The target is the sigma factor-like helix-turn-helix DNA-binding protein from Clostridium baratii.

Target sequence: MDKDLLKKTEELLKNYNILLAEIKYLDDESELKEKKNLKLKLDIAIDSLEKNDRKVMKLRYLSDKKSTWKEISKEVNLSESCCRQTVKNRALKHICNIIYEKSFKFTS

Starting minibinder sequence: NTEEEIKEIAKILKILASNFGSDDAVADARDAIEDDDDDAIDLLKKAIKELEKMVKGAPKPIRKKVNKILKRIYKKLRKLKKKLKKKKKQ

This is the structural model for those sequences.
């Protein structure tokens, strides 16, 4: 579960700019509603990250020019390894839990 | 307004091109927009054709999404070109 969902979560972030373009230019109402909902969940998840985690993920995945891990490490004053591994994995897990809504076994 | 729509399309195409490795595909179109050149829309159409080639290496789900967006933008560019022809001479 976690590895496959974490990989899907990272792919959503890598393609965030494609999602933005879909919302702007697609005209199918049901497809558009689905993509707007996905964008809303992604935005909420990203905004709920701790400050440094959020900055790392925005620089790596969401900006027009996606930053290298070296550039990110300088910007947030953390080691490159910490950003690429510790921060990234923690942030992806956080985002994944929100995107795929971990619910209790008894759901309403 | 037509000029703002053309600039927005160029921005979106640059972002998409950067996602697949290079934003050079839109450079000529962006220069034409800066110079208020009548060729800007045709250069954006050419940029779309370049993007279609660039996305052939992408996974099939991503390629389908991008091609659908590009088709929609291409239709909008055709409409904008018709508006500019009317506005310019008539």
């Amino acid at each position: 579960m976690d590895k496959d969902l974490l990989k899907k979560t990272e792919e959503l972030l890598k393609n965030y700019n494609i999602l933005l373009a879909e919302i702007k230019y697609l005209d199918d109402e049901s497809e558009l509603k689905e993509k707007k909902n996905l964008k809303l969940k992604l935005d909420i998840a990203i905004d709920s990250l701790e400050k440094n985690d959020r900055k790392v993920m925005k620089l790596r995945y969401l900006s027009d020019k996606k930053s290298t891990w070296k550039e990110i490490s300088k910007e947030v004053n953390l080691s490159e390894s910490c950003c690429r591994q510790t921060v990234k994995n923690r942030a992806l897990k956080h985002i994944c839990n929100i995107i795929y809504e971990k619910s209790f076994k008894f759901t309403s | 307004n037509t000029e703002e729509e053309i600039k927005e399309i160029a921005k979106i195409l640059k972002i998409l091109a950067s996602n697949f490795g290079s934003d050079d595909a839109v450079a000529d179109a962006r220069d034409a927009i800066e110079d208020d050149d009548d060729d800007a829309i045709d250069l954006l159409k050419k940029a779309i054709k370049e993007l279609e080639k660039m996305v052939k290496g992408a996974p099939k789900p991503i390629r389908k999404k991008v091609n659908k967006i590009l088709k929609r933008i291409y239709k909008k560019l055709r409409k904008l070109k018709k508006k500019l022809k009317k506005k310019k001479k008539q």

Structures and effects on binding are a prediction model's estimates, presumably reasonable but not measured.

## Candidate 1: I15T/V66L

The predicted verdict on I15T/V66L is reduced binding relative to the starting design, which serves as the reference. There, I15 on binder helix 1 lies against target N17 and D64, and V66 on helix 4 touches target I18. The candidate cannot be placed reliably, so its contacts are unknown. Threonine may cover too little surface, or leucine may crowd I18. Neither substitution is kept.

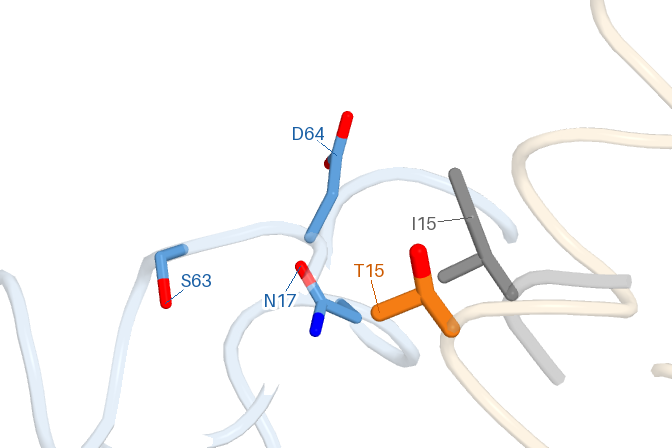
I15T beside target N17, S63 and D64, with the old side chain gray, the new one orange and target residues blue. These views use one predicted model apiece and draw its polar contacts as dashes; the description keeps to bonds found in a majority of the models.

## Candidate 2: S18Y

After S18Y, the binder is expected to show a large gain in affinity over the reference. The serine on helix 1 only grazes target D64, whereas tyrosine rests against both D64 and K65 of a target loop. The broad ring probably fills space that serine is too short to reach, and even charged residues offer it carbon atoms to lie on. S18Y is carried forward in the new reference.

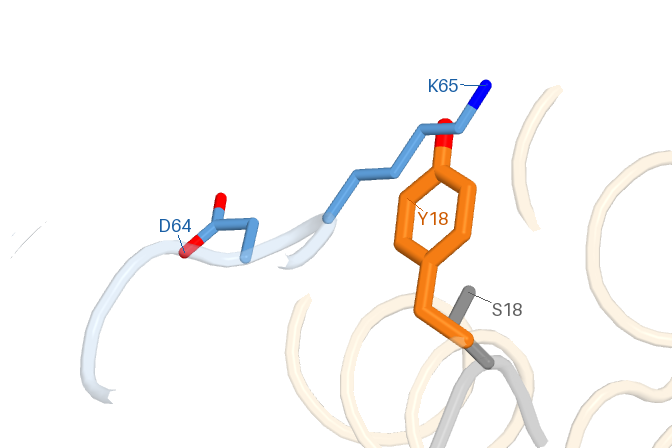
S18Y with target D64 and K65.

## Candidate 3: K68L/K76S

After K68L/K76S, the binder is predicted to hold the target much more loosely than the reference does. On binder helix 4, K68 leans on target L26 and forms a salt bridge with E31, while K76 just brushes target Y25. No dependable complex emerges for the candidate. Losing the charge pair is a plausible cause, though the two substitutions are not separated. Both lysines stay.

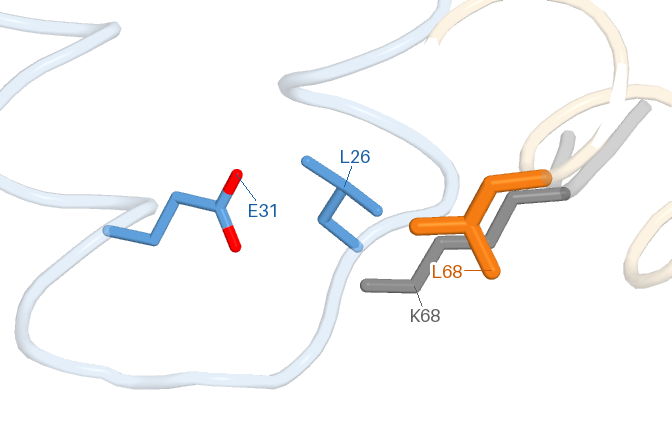
K68L with target L26 and E31.

## Candidate 4: R72L/I73F

Modelled binding after R72L/I73F is far worse than that of the reference. R72 on binder helix 4 hydrogen-bonds to the backbone of target Y25 and pairs with D27, and binder I73 sits against the same tyrosine. The candidate's position is uncertain. Leucine can make neither polar interaction, and phenylalanine may be too bulky beside Y25, so either could contribute. The reference stands.

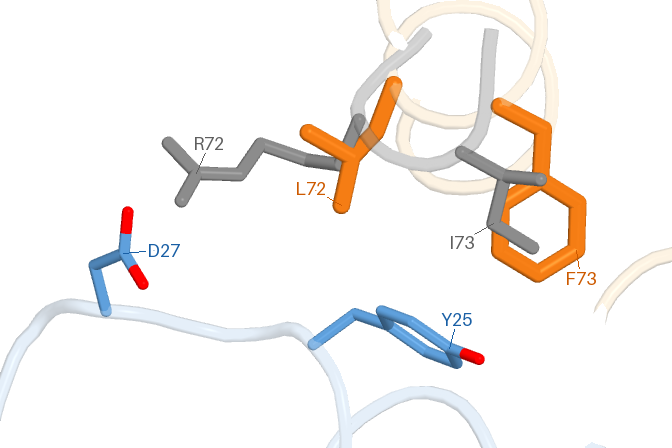
R72L/I73F with target Y25 and D27.

## Candidate 5: K68S/I73L

The computed change in binding for K68S/I73L is a large decrease. The new contacts cannot be read with confidence, but serine lacks the length and charge that binder K68 brings to target L26 and E31. Leucine keeps position 73 hydrophobic while moving the branch point, which might disturb the fit against target Y25. Neither is adopted.

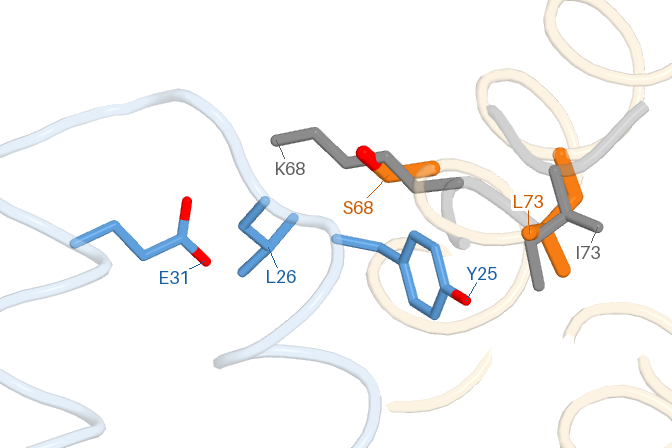
K68S/I73L with target Y25, L26 and E31.

## Candidate 6: E8K

The verdict on E8K is a predicted reduction in binding. In the reference, E8 on binder helix 1 forms a salt bridge with target K24. The replacement lysine makes only glancing contact with target K24 and Y25. Because this substitution comes alone, the inference is fairly direct: an attractive charge pair gives way to two positive side chains with little reason to approach. E8 is retained.

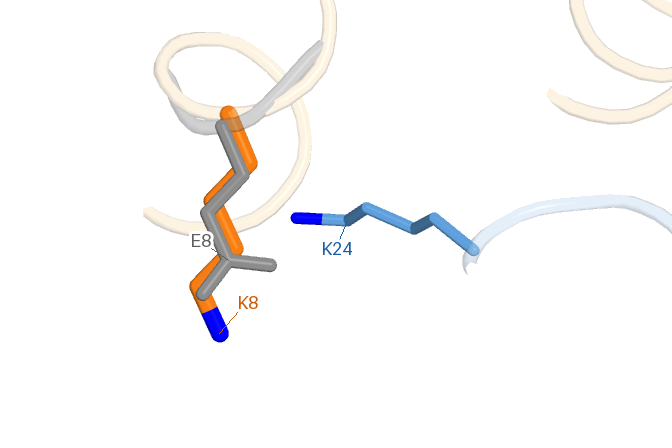
E8K with target K24.

## Candidate 7: E8W/K68F

After E8W/K68F, the binder is expected to lose much of the reference's affinity. Two salt bridges become impossible, binder E8 with target K24 and binder K68 with target E31. The model finds no convincing placement for the candidate, which suggests that aromatic bulk does not make up for the missing charges. Both substitutions are dropped.

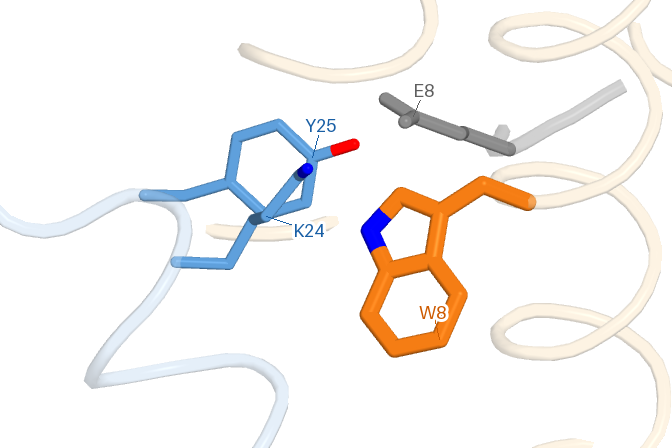
E8W with target K24 and Y25.

## Candidate 8: F20G/V66L

With F20G/V66L, the modelled binder grips the target far more loosely than the reference does. Binder F20 and V66 meet target I18 from helices 1 and 4, but the candidate's arrangement is unresolved. Glycine removes the ring and may loosen helix 1, while leucine adds volume near I18. V66L also appears in candidate 1, again with a partner, so its own cost is unclear. The reference is unchanged.

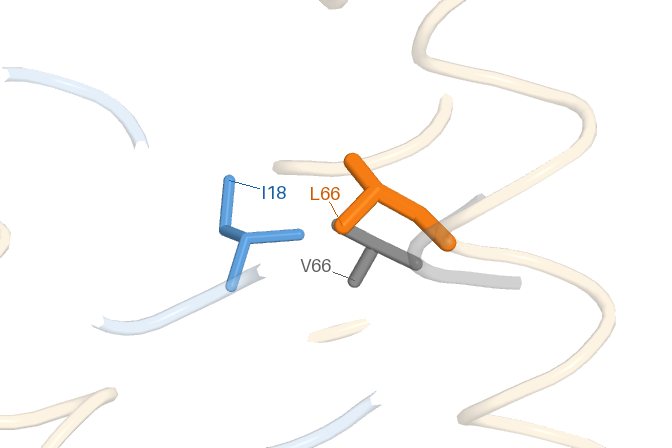
V66L with target I18, the candidate laid onto the reference's pose.

## Candidate 9: L16E/N19S

Predicted binding after L16E/N19S is much worse than that of the reference. On binder helix 1, L16 covers target I18 and A21, and N19 hydrogen-bonds to target K66. There is no trustworthy structure of the new complex. Burying glutamate against a nonpolar patch is likely costly, and serine may be too short to reach K66. Neither is kept.

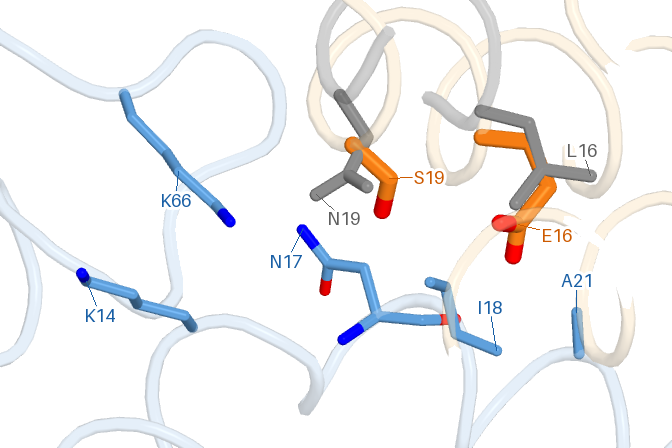
L16E/N19S laid onto the reference's pose, with target K14, N17, I18, A21 and K66.

## Candidate 10: R72H

For R72H, the computed change in binding is essentially none. Arginine's hydrogen bond to the target Y25 backbone and salt bridge with D27 give way to histidine lying against Y25 and L26. Binder I69 also loses contact with Y25. The new packing may offset these losses, so arginine's polar contacts appear replaceable. With no clear gain, R72 stays.

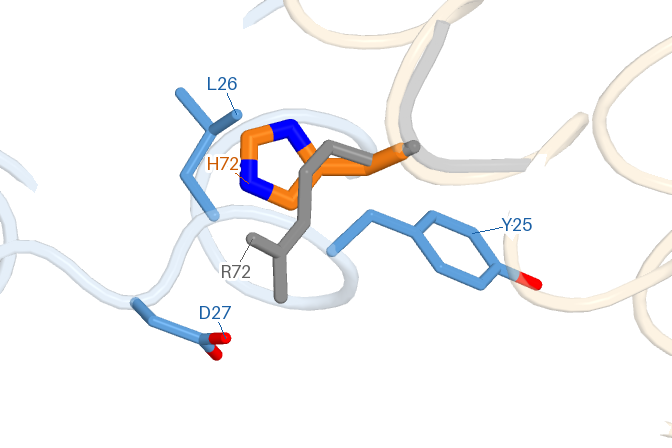
R72H with target Y25, L26 and D27.

## Candidate 11: L16F/F20W

The modelled verdict on L16F/F20W is sharply reduced binding. Binder L16 and F20 both touch target I18 in the reference, and L16 also meets A21. The replacements remain hydrophobic but are larger, and the candidate has no well-defined bound position. Overcrowding around I18 is a reasonable guess, although neither ring can be singled out. Both are discarded.

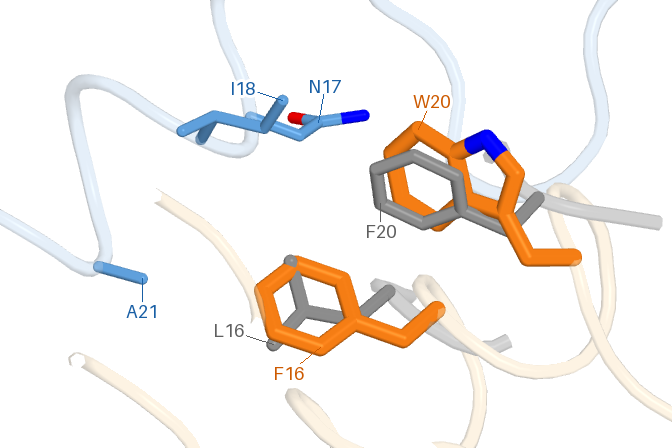
L16F/F20W with target N17, I18 and A21.

## Candidate 12: L16P/R72W

After L16P/R72W, the binder is predicted to show a large loss in affinity relative to the reference. The substitutions replace L16, which covers target I18 and A21, and R72, which engages target Y25 and D27. New contacts cannot be assigned. Proline lacks a backbone NH and probably distorts helix 1, and tryptophan may be too large where histidine fits. The reference stands.

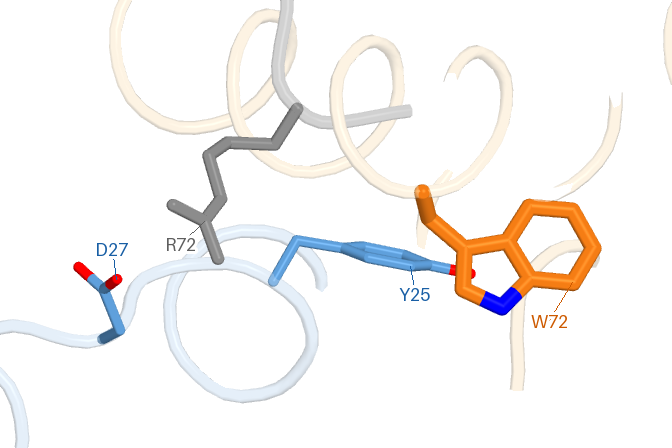
R72W with target Y25 and D27, the candidate superimposed on the reference's pose.

## Candidate 13: I15K/K65R

After I15K/K65R, the binder is expected to hold the target more tightly than the reference does. Binder K15 keeps isoleucine's contacts with target N17 and D64 and adds a salt bridge to D64. On helix 4, binder K65 simply rests against target E22, whereas arginine forms a salt bridge with it and also reaches target I18. The like charge of target K35 remains close, and binder I69 loses contact with target Y25.

The new charge pairs plausibly explain the gain, in unknown shares. Both substitutions join S18Y in the reference.

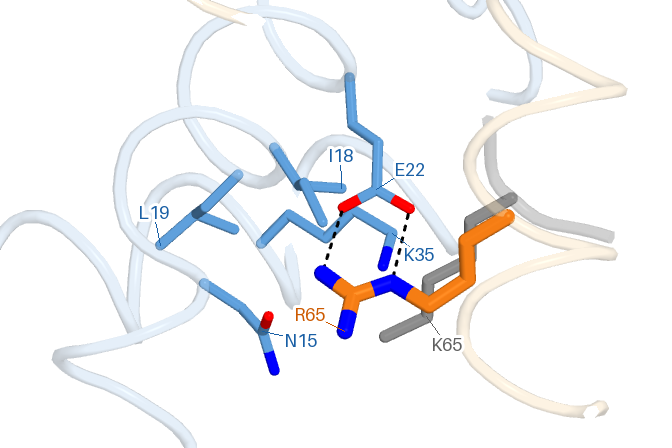
Binder K65R with target N15, I18, L19, E22 and K35.

## Candidate 14: N19E/R72K

Computed binding after N19E/R72K is on par with that of the reference. Binder position 19 trades its hydrogen bond to target K66 for a salt bridge. Lysine at 72 preserves the pairing with target D27 but gives up the hydrogen bond to the Y25 backbone. The effects may cancel, or each may be small. Neither is carried forward.

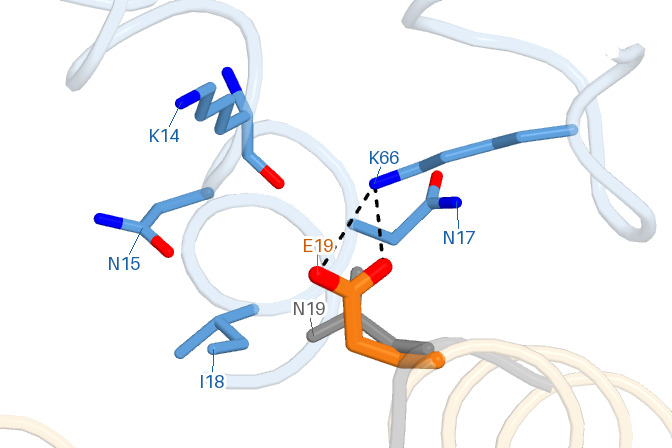
N19E with target K14, N15, N17, I18 and K66.

## Candidate 15: I9V/N19Q

The predicted change in binding for I9V/N19Q is an increase. On binder helix 1, position 9 touches target Y25 as either isoleucine or valine. Position 19 switches partners: asparagine hydrogen-bonds to target K66, while glutamine hydrogen-bonds to target N15 and the K14 backbone and lies against I18. Its extra methylene probably brings the target helix within reach. The contacts point toward N19Q, but no candidate isolates it. Both substitutions enter the reference.

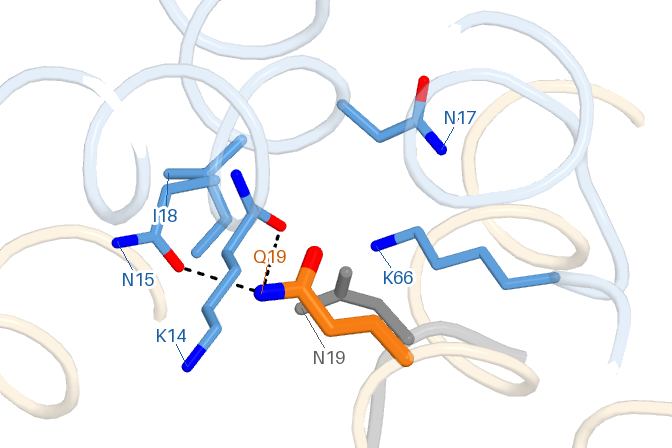
N19Q with target K14, N15, N17, I18 and K66.

## Candidate 16: I12V

The computed verdict on I12V is roughly unchanged binding. Valine on binder helix 1 keeps isoleucine's contacts with target A21 and Y25, suggesting that the missing carbon matters little. Elsewhere, the salt bridge between binder K15 and target D64 disappears without an evident net cost. The reference keeps I12.

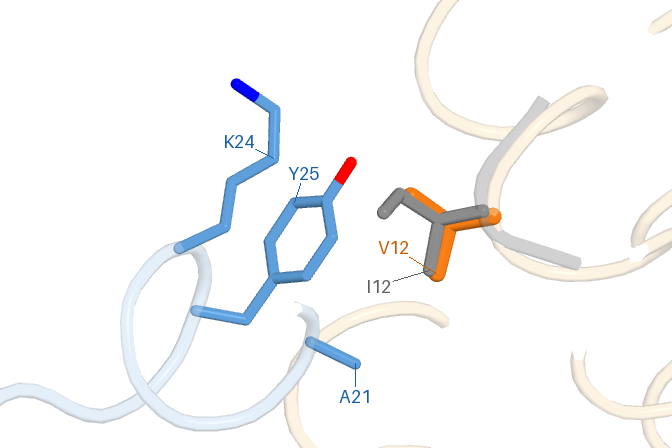
I12V with target A21, K24 and Y25.

## Candidate 17: R65Y

After R65Y, the binder is expected to show a steep drop in affinity from the reference. Binder R65 touches target I18 and pairs with E22, close to K35. With tyrosine, the model cannot settle on a bound arrangement. The substitution removes a charge and puts a rigid ring in place of a flexible chain, so a poor fit is possible, but no new contacts are available to confirm it. R65 stays.

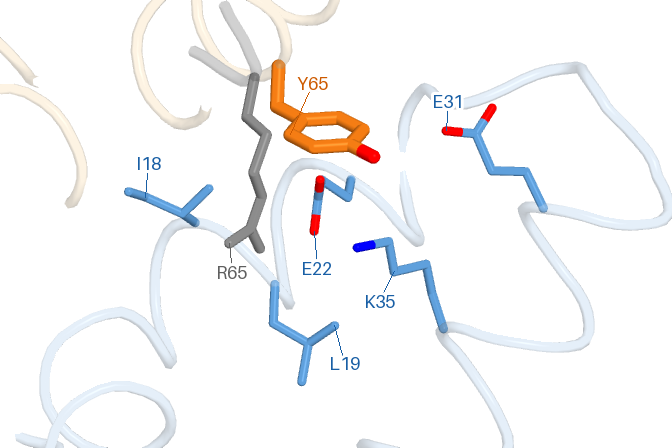
R65Y with target I18, L19, E22, E31 and K35.

## Candidate 18: R65I

After R65I, the binder is predicted to hold the target about as tightly as the reference does. Isoleucine rests against target E22, giving up the salt bridge and the I18 contact but removing the like charge near K35. Elsewhere, binder K15 gains contact with target L20, and binder Q19 gains a hydrogen bond to target K66. Binder K68 switches from target E31 to E29, and binder R72 loses its pairing with target D27.

These shifts may balance out. They also suggest that charge loss alone does not explain the R65Y result. R65I is not adopted.

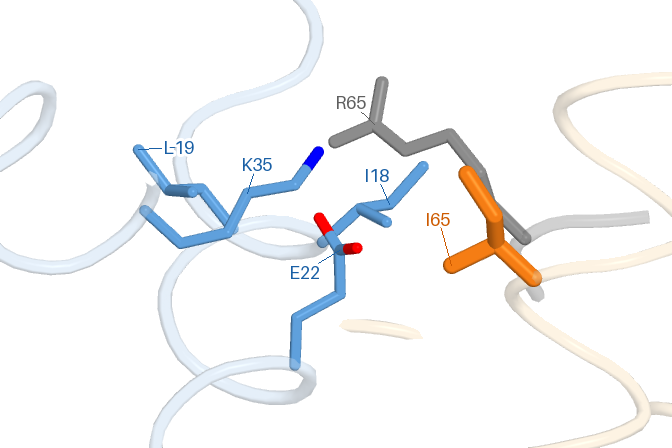
R65I with target I18, L19, E22 and K35.

## The resulting design

The best design is candidate 15, which carries I9V/I15K/S18Y/N19Q/K65R relative to the start. Its predicted binding is far better than the starting design's, and its interface is modelled with confidence.

Final sequence: NTEEEIKEVAKILKKLAYQFGSDDAVADARDAIEDDDDDAIDLLKKAIKELEKMVKGAPKPIRKRVNKILKRIYKKLRKLKKKLKKKKKQ

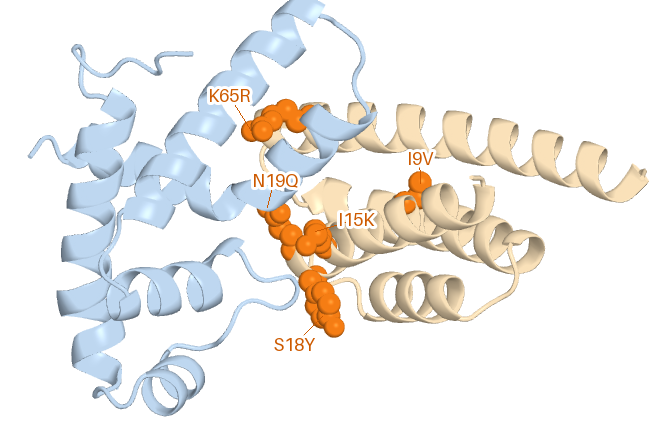
The final complex, with the target pale blue, the binder pale orange and side chains that differ from the start as orange spheres.

## What this target wants from a binder

The predictions favor two helices presenting closely fitted nonpolar side chains to target I18, A21 and Y25. Binder L16, F20 and V66 gather around I18, while binder V9, I12, I69 and I73 cover A21 and Y25 between them. Trimming isoleucine to valine appears tolerated at 9 and 12.

Around this core, they favor side chains with enough reach to make further contacts. The clearest case is tyrosine at binder 18, against target D64 and K65. Glutamine at 19, lysine at 15 and arginine at 65 each belong to a favorable pair of substitutions. Binder 8 is best left acidic opposite target K24, and 68 probably needs a long, positive side chain near target L26 and E31. There is more latitude at 72, which accepts histidine or, alongside N19E, lysine, and at 65, which accepts isoleucine.

The predictions argue against lysine at binder 8 and tyrosine at 65. On the weaker evidence of paired substitutions, they also disfavor replacing K68, putting a charge, proline or glycine into the nonpolar core, and enlarging or reshaping the side chains at 16, 20, 66 and 73.